Mutations in a nanobody designed against a Pseudomonas syringae DUF7024 domain

The starting design is a 125-residue nanobody (VHH) modelled against a DUF7024 domain-containing protein from Pseudomonas syringae. All structures and binding effects described here are computed, and none is measured.

Target sequence: MIKASGLSHPESWGAWSDRGDIVFRFAKPLPSKFQLVLTAKAFGPNVDKPFEVLVGHRSYPVKLTADNASYTLDIVNVDSADVLTIKVPLPTSPKQLGMSKDDRTLGIGLDQLEIRKVE

Starting nanobody sequence: DVQLVESGGGLVQPGGSLRLSCAASGRSVRDLLMGWFRQAPGKAREFVVAIIWGIIFSDAVSLEGRFTISRDNAKNTVYLQINSLRPEDTAVYYCASDRDGIDDTGFEEEDYAYWGQGTLVTVSS

Backbone model:
């Protein structure tokens, strides 16, 4: 069973990260080699800061804009890891920014995650 | 139980496009692992693409980005959009599902409990 943590409630477009990193745990190891297509947007001070996608011992940086867009990372899963982590550089709430009462510390708005097996 | 009915197959010219449909009943596609497989004449059935929630599983090598899965929860239907069709895409296309989130990544036939009857796509050479 796939399990996810670090996501807020789903909205029509996807979900915001909340309080830190997003962690996906899969029931089986991720493919030994795959492209990750991340469709997402960055919140606030996270714009143009490096997010890190972690699979096993390897980390893959990606910078997001404020607009929802797709980014492709070429991942090699030598460790047969079953966890994919998106590390949020600067979890920040709309409340901290004076934008609203929303006190979730956001970072990435995740629309879609595609695991595109290579082999 | 889940029942799946594929439609939209037919004869198309190379370079064309098709959209296949998989109408599901018994359960909401919102909560199911939904996948597409295909079987070309004389070949083993192979994985094409799958979706569960906001996660898509696909094959970058054999598909070359020409196959797109999408979902319409209101119609309880999953679609396969096939672009830039080639004679090698000639196959029976099957829709498949599992009744609860996946026990694995959804790339393998054994990940799926329910199967449709298939719809034939023929790409004339």
């Amino acid at each position: 069973m796939i399990k996810a943590s670090g996501l807020s409630h789903p909205e029509s477009w996807g979900a915001w990260s909340d309080r830190g990193d997003i962690v996906f745990r899969f029931a089986k190891p991720l493919p030994s080699k795959f492209q990750l297509v991340l469709t997402a947007k960055a919140f606030g001070p996270n714009v143009d800061k490096p997010f890190e996608v972690l699979v096993g011992h390897r980390s893959y940086p990606v910078k997001l804009t404020a607009d929802n867009a797709s980014y492709t990372l070429d991942i090699v899963n030598v460790d047969s890891a079953d966890v994919l982590t998106i590390k949020v550089p600067l979890p920040t709430s709309p409340k901290q920014l004076g934008m609203s009462k929303d006190d979730r510390t956001l970072g990435i708005g995740l629309d879609q995650l595609e695991i595109r097996k290579v082999e | 139980d889940v029942q799946l009915v594929e439609s939209g197959g037919g004869l198309v010219q190379p370079g064309g496009s098709l959209r296949l449909s998989c109408a599901a009943s018994g359960r909401s596609v919102r909560d199911l692992l939904m996948g597409w497989f295909r079987q070309a004449p004389g070949k083993a059935r192979e994985f094409v693409v799958a979706i569960i929630w906001g996660i898509i599983f696909s094959d970058a090598v054999s598909l070359e980005g020409r196959f797109t899965i999408s979902r319409d929860n209101a119609k309880n239907t999953v679609y396969l959009q096939i672009n830039s069709l080639r004679p090698e895409d000639t196959a029976v296309y099957y829709c498949a599902s599992d009744r609860d989130g996946i026990d694995d990544t959804g790339f393998e036939e054994e990940d799926y409990a329910y199967w449709g009857q298939g719809t034939l796509v023929t790409v004339s050479s």

Residues are numbered sequentially along each chain, without an antibody numbering scheme. The binder's CDR2 lies along a target strand, where Gly54, Ile56, Ser58 and framework residue Ala60 form backbone hydrogen bonds with target Leu113, Ile115 and Lys117. Binder Trp53, Ile55 and Phe57 meet a hydrophobic patch formed by target Ile2, Phe24, Phe26 and Ile115. CDR3 reaches the target's N-terminus and its loop around Lys28, with which binder Asp104 forms a salt bridge. Each candidate is made from the baseline, the best design so far, and is compared with it.

Candidate 1. The variant carrying Gly54Thr and Ile55Gly in CDR2 and Asp111Tyr in CDR3 may well bind much less tightly than the baseline. Thr54 keeps the backbone hydrogen bond to target Leu113, and Tyr111 gains a hydrogen bond and packing with target Lys28. Gly55, however, has no side chain to rest on target Phe24, and binder Trp53 shifts from target Ile2 to Pro10 and Ala15. The lost hydrophobic contact is a plausible cause, although the mutations are not separated. None is kept.

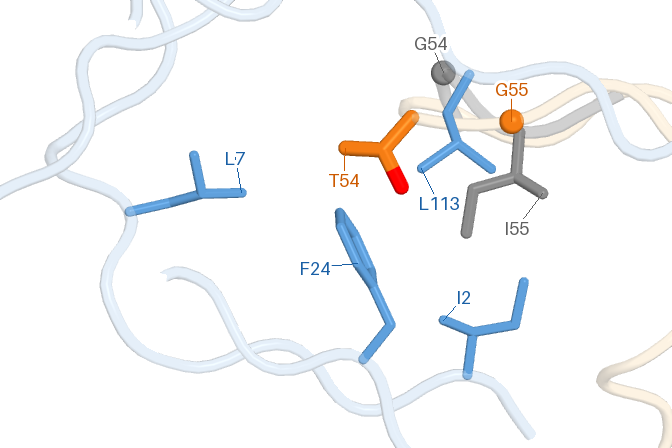
Gly54Thr and Ile55Gly near target Ile2, Leu7, Phe24 and Leu113, with old side chains in gray, new ones in orange and target residues in blue. Throughout, dashed lines are the polar contacts of just the one model drawn; a bond that most other predictions lack is treated as absent in the text.

Candidate 2. For Phe57Ile in CDR2, the predicted verdict is weaker binding. Phe57 lies against target Ile2, Phe26 and Ile115, whereas Ile57 only grazes Ile115. Both side chains are hydrophobic, so the loss probably reflects reach and shape, with the shorter, branched residue unable to span the patch as a ring does. Phe57 stays.

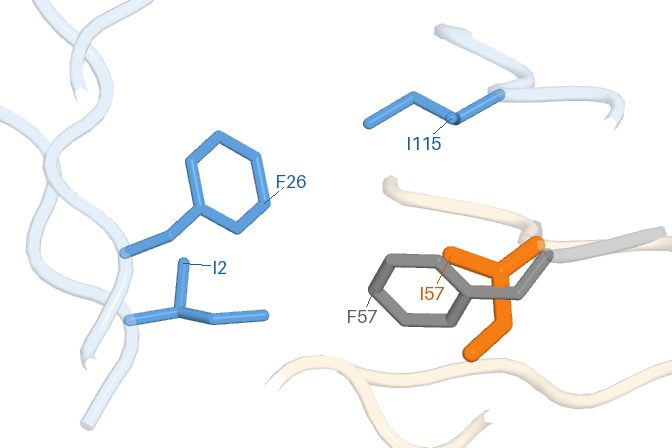
Phe57Ile with target Ile2, Phe26 and Ile115.

Candidate 3. After Asp103Leu in CDR3, the binder is expected to gain affinity over the baseline. Asp103 has only marginal contact with target Met1, Ala27 and Lys28, and Leu103 is similarly loose against Ile2 and Ala27. Binder Phe57 also loses contact with target Ile2, and binder Thr105 with target Lys28, so the contacts do not explain the gain. Leucine may be easier to shield from water here than a poorly paired charge. This candidate becomes the baseline.

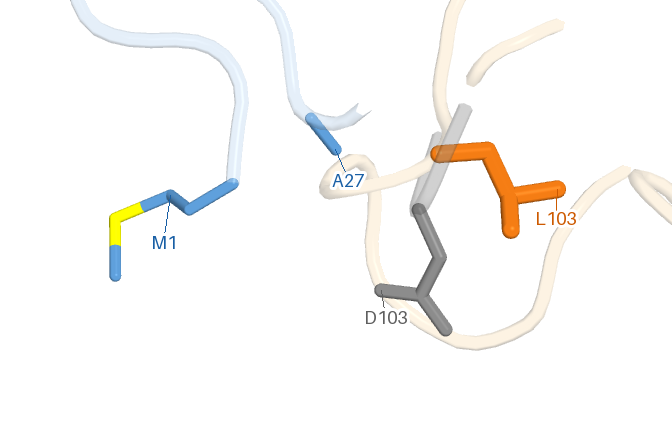
Asp103Leu with target Met1 and Ala27.

Candidate 4. Ser58Asp in CDR2 is likely, by prediction, to be detrimental to binding. The serine hydroxyl forms a hydrogen bond with target Glu114. Aspartate keeps the backbone pairing and gains a salt bridge to target Arg116, but it replaces that hydrogen bond with a negative charge close to Glu114. The repulsion and the lost bond appear to outweigh the new bridge, and Ser58 is retained.

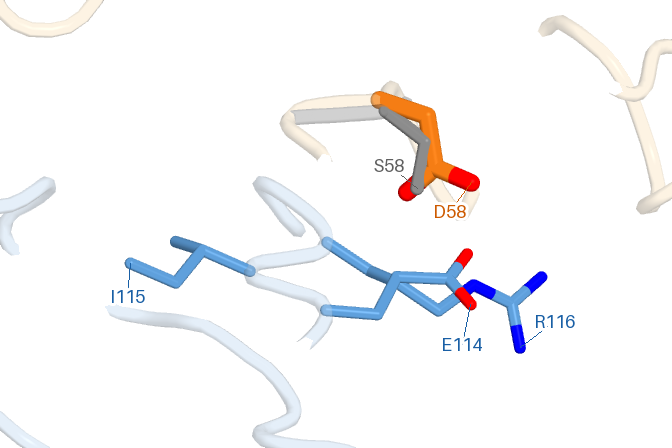
Ser58Asp with target Glu114, Ile115 and Arg116.

Candidate 5. Applied to the same position, Ser58Tyr is predicted to be strongly detrimental. Tyr58 keeps the backbone bonds to target Ile115 and Lys117 and lies against Arg116, while binder Ile55 gains contact with target Leu113. The hydrogen bond to target Glu114 is again lost. Tyrosine carries its hydroxyl much farther from the backbone, which suggests that the site needs a donor on a short side chain. The baseline stands.

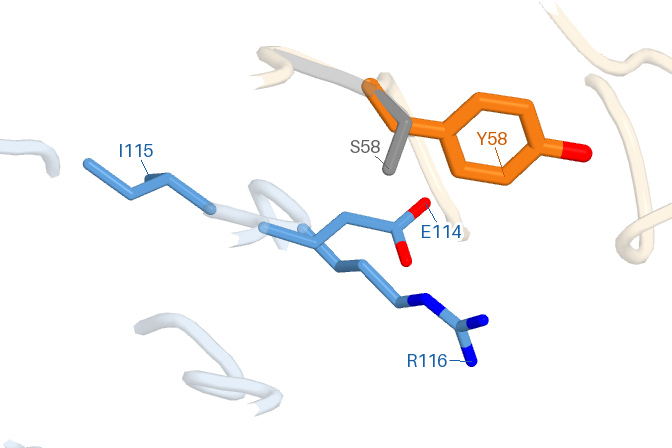
Ser58Tyr with target Glu114, Ile115 and Arg116.

Candidate 6. With Ile102Thr in CDR3, the modelled binder may well bind about as before. Ile102 only brushes target Met1 and Ala27, and the smaller, more polar threonine settles against Met1. This contact at the end of the target chain brings no evident benefit, and the mutation is not adopted.

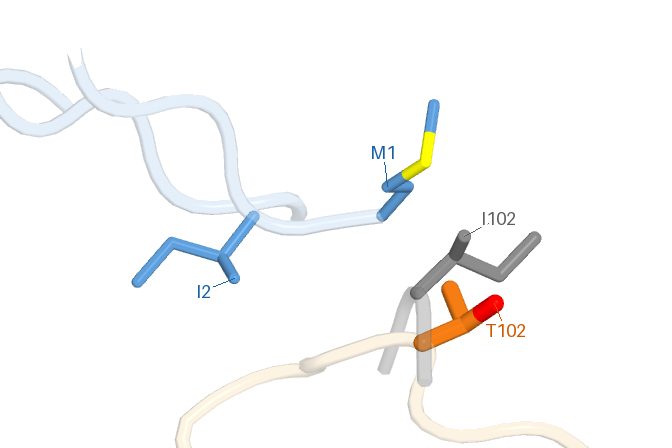
Ile102Thr with target Met1 and Ile2.

Candidate 7. Taken alone, Ile102Gly is expected to leave binding about as tight as in the baseline. Glycine removes the side chain and retains only a faint contact with target Met1. Since isoleucine, threonine and glycine fare alike, this side chain probably contributes little. Ile102 remains.

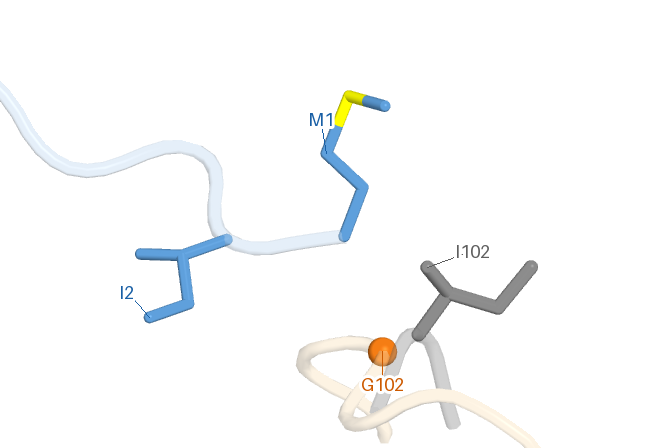
Ile102Gly with target Met1 and Ile2.

Candidate 8. For Ile56Val, Phe57Trp and Ser58Thr together in CDR2, the computed verdict is much weaker binding. Val56 keeps isoleucine's contacts with target Gln112 and Glu114. Trp57 holds target Phe26 and Ile115 and also reaches Leu30, while Thr58 preserves the hydrogen bond to Glu114 and adds packing there. The backbone pairing survives, so the contacts offer no explanation for the loss, and no single mutation can be blamed. All are discarded.

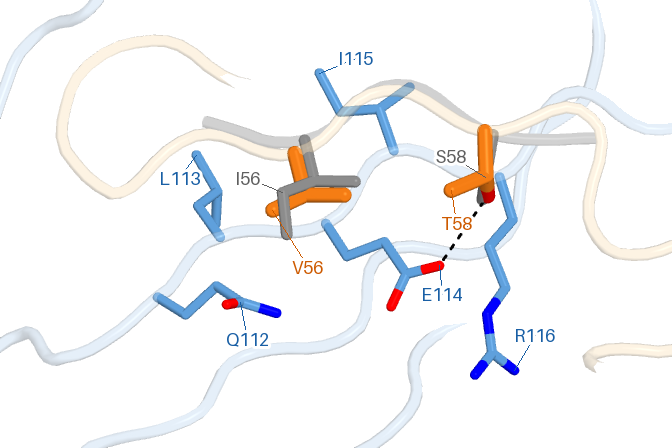
Ile56Val and Ser58Thr along target Gln112 to Arg116.

Candidate 9. After Leu103Phe in CDR3, the binder is predicted to lose affinity. The ring makes firmer contact with target Ile2 than leucine does but gives up the light touch on Ala27. Hydrophobicity alone therefore seems insufficient here, and a rigid ring may fit less readily than leucine. Leu103 is kept.

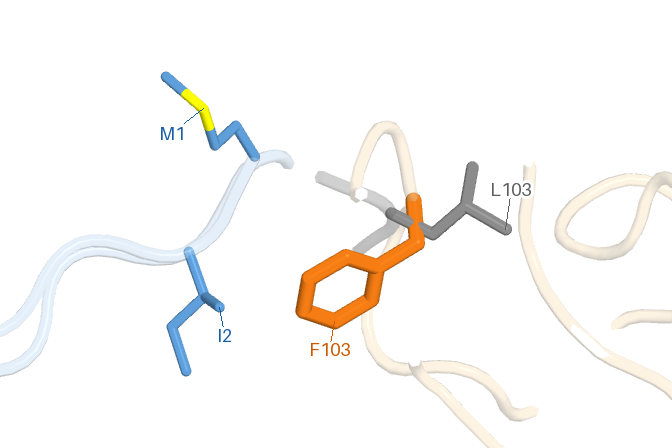
Leu103Phe with target Met1 and Ile2.

Candidate 10. Ile55Glu in CDR2, combined with Leu103Asp and Phe107Trp in CDR3, is expected to be severely detrimental to binding. The model cannot place this binder reliably, so its new contacts are unknown. In the baseline, Ile55 rests on target Phe24 and Phe107 on target Pro31, Ile115 and Lys117. A charge facing the hydrophobic patch, the reversal of candidate 3 and a larger ring at position 107 could each contribute. The baseline is unchanged.

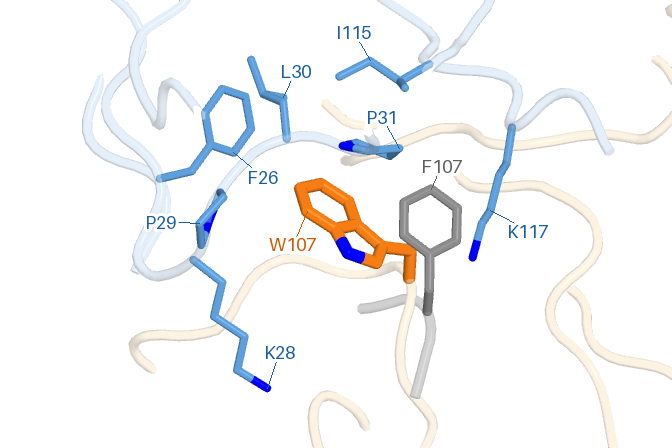
Phe107Trp with target Phe26, Lys28 to Pro31, Ile115 and Lys117.

Candidate 11. Applied to CDR2, Phe57Tyr is predicted to be roughly neutral for binding. Tyrosine keeps the contacts with target Phe26 and Ile115, its hydroxyl finds no evident partner, and binder Leu103 gains contact with target Arg25. Set beside the isoleucine result, this suggests that the six-membered ring is what matters. Phe57 is carried forward.

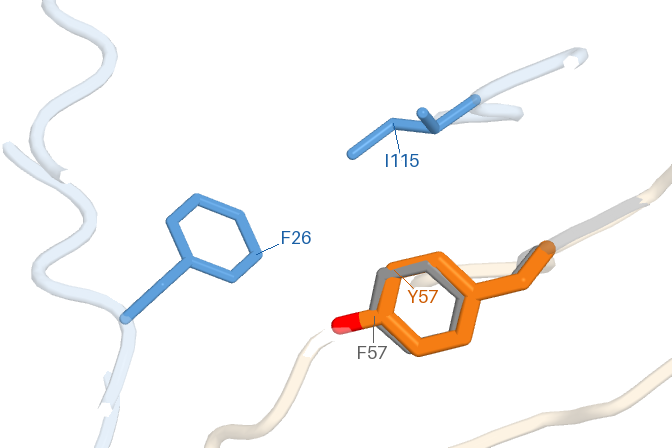
Phe57Tyr with target Phe26 and Ile115.

Candidate 12. With Ser58Arg in CDR2 and Asp104Leu and Phe107Met in CDR3, the modelled binder may well bind less avidly. Arg58 forms a salt bridge with target Glu114, but also lies against the positively charged target Arg116. Leu104 keeps contact with target Lys28 and loses Ala27. Met107 retains target Lys117 but leaves Pro31 and Ile115. The thinner CDR3 packing may offset any benefit from the bridge, though the effects cannot be separated. None is retained.

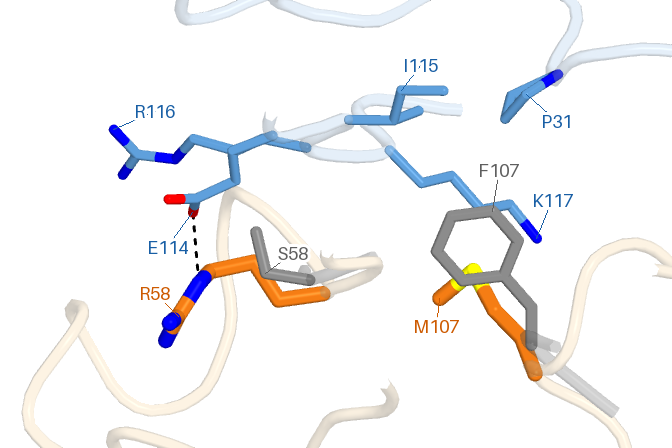
Ser58Arg and Phe107Met with target Pro31 and Glu114 to Lys117.

Candidate 13. The CDR3 variant carrying Leu103Arg, Asp104Phe and Thr105Glu is expected to bind less tightly than the baseline. Glu105 leaves target Leu30 to lie against Phe26, Ala27 and Lys28, forming hydrogen bonds to the backbone of the last two. Arg103 only skims the target, and Phe104 loosens the contact that aspartate makes with Ala27 and Lys28. Removing an acid beside target Lys28 while adding a positive charge nearby may cost more than the new bonds return. The baseline holds.

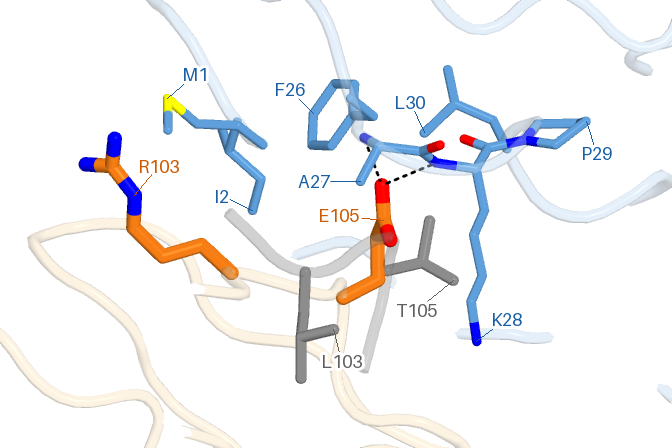
Thr105Glu and Leu103Arg with target Met1, Ile2 and Phe26 to Leu30.

Candidate 14. For Ile56Val and Phe57Trp in CDR2 with Thr105Asp in CDR3, the predicted verdict is weaker binding. Val56 and Trp57 make the same contacts as in candidate 8, and Asp105 trades packing on target Leu30 for a salt bridge with Lys28. Both candidates that share the valine and tryptophan lose ground, which casts suspicion on that pair without singling out either residue. The mutations are dropped.

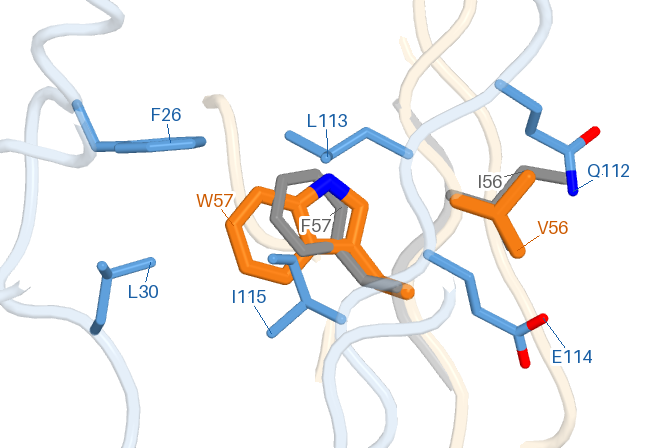
Ile56Val and Phe57Trp with target Phe26, Leu30 and Gln112 to Ile115.

Candidate 15. After Ile55Trp in CDR2, the binder is predicted to show a large loss in affinity. Isoleucine rests on target Phe24, whereas tryptophan also touches Ile2, Phe26, Leu113 and Ile115. Broader contact evidently need not mean a better fit, and the bulky ring may crowd the patch beside the paired strands. The glycine and glutamate variants also fare badly, though in combinations, consistent with a need for a medium-sized hydrophobic residue. Ile55 stays.

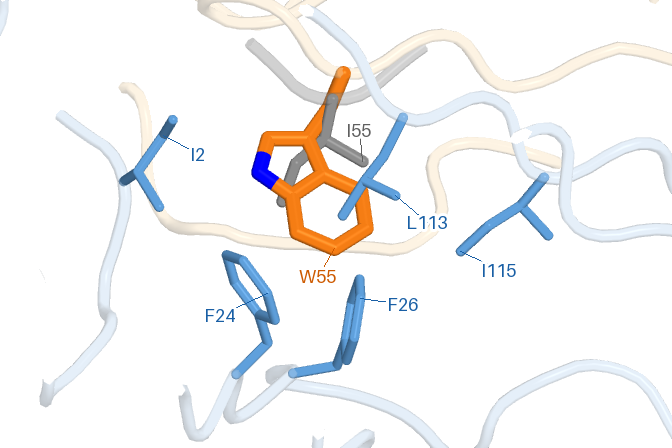
Ile55Trp with target Ile2, Phe24, Phe26, Leu113 and Ile115.

Candidate 16. Gly54Asn and Ser58Thr in CDR2, together with Asp111Asn in CDR3, are predicted to benefit binding. Asn54 keeps the backbone bond to target Leu113, lies against the target's own Asp111 and forms a hydrogen bond to that residue's backbone. Thr58 retains the hydrogen bond to target Glu114 and adds packing. Binder Asn111 replaces the baseline's salt bridge to target Lys28 with a hydrogen bond, and binder Trp53 gains contact with target Leu7, Phe24 and Leu110. Better anchoring of CDR2 is a plausible explanation, but the credit belongs to the set, especially as Thr58 also occurs in candidate 8. All three are carried forward.

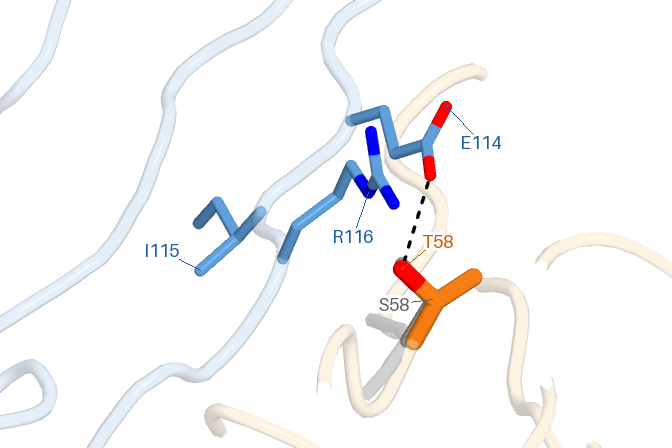
Ser58Thr with target Glu114, Ile115 and Arg116.

Candidate 16 is the best design overall. It differs from the start by Gly54Asn, Ser58Thr, Asp103Leu and Asp111Asn, and is predicted to bind much more strongly, through a confidently modelled interface. In this model, binder Leu103 nestles against target Ile2, Lys3, Phe24, Arg25 and Phe26 and forms a backbone hydrogen bond with Ala27.

Final nanobody sequence: DVQLVESGGGLVQPGGSLRLSCAASGRSVRDLLMGWFRQAPGKAREFVVAIIWNIIFTDAVSLEGRFTISRDNAKNTVYLQINSLRPEDTAVYYCASDRDGILDTGFEEENYAYWGQGTLVTVSS

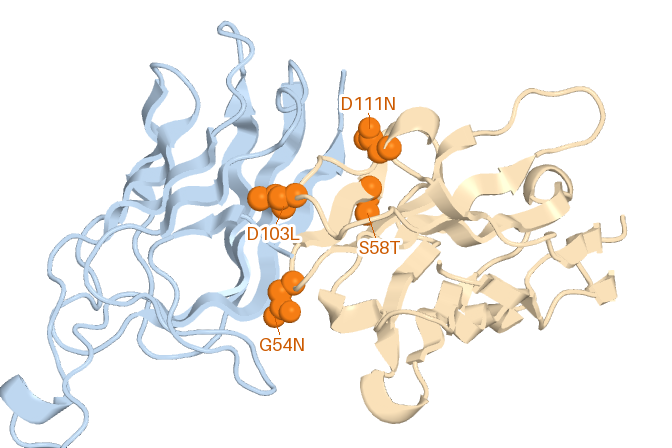
The whole final complex, with the target in pale blue, the binder in pale orange and side chains that differ from the start as orange spheres.

The predictions favor a binder whose residues 54 to 60 pair with the target strand from Leu113 to Lys117, with closely fitted side chains covering the adjacent hydrophobic patch. That means Trp53 and Ile56 as in the start, isoleucine at 55, and phenylalanine or tyrosine at 57. Position 58 suits a short hydroxyl side chain that can reach target Glu114. Asparagines at binder positions 54 and 111 supply hydrogen bonds, though they are supported only in combination with Thr58. In CDR3, the predictions favor leucine at 103 and retention of Asp104, Thr105 and Phe107 against the target's Ala27 to Pro31 loop, while position 102 is tolerant. They disfavor tryptophan at 55, isoleucine at 57, aspartate or tyrosine at 58, and aspartate or phenylalanine at 103. On weaker evidence from combined mutations, they also discourage glycine or glutamate at 55 and the pairing of Val56 with Trp57.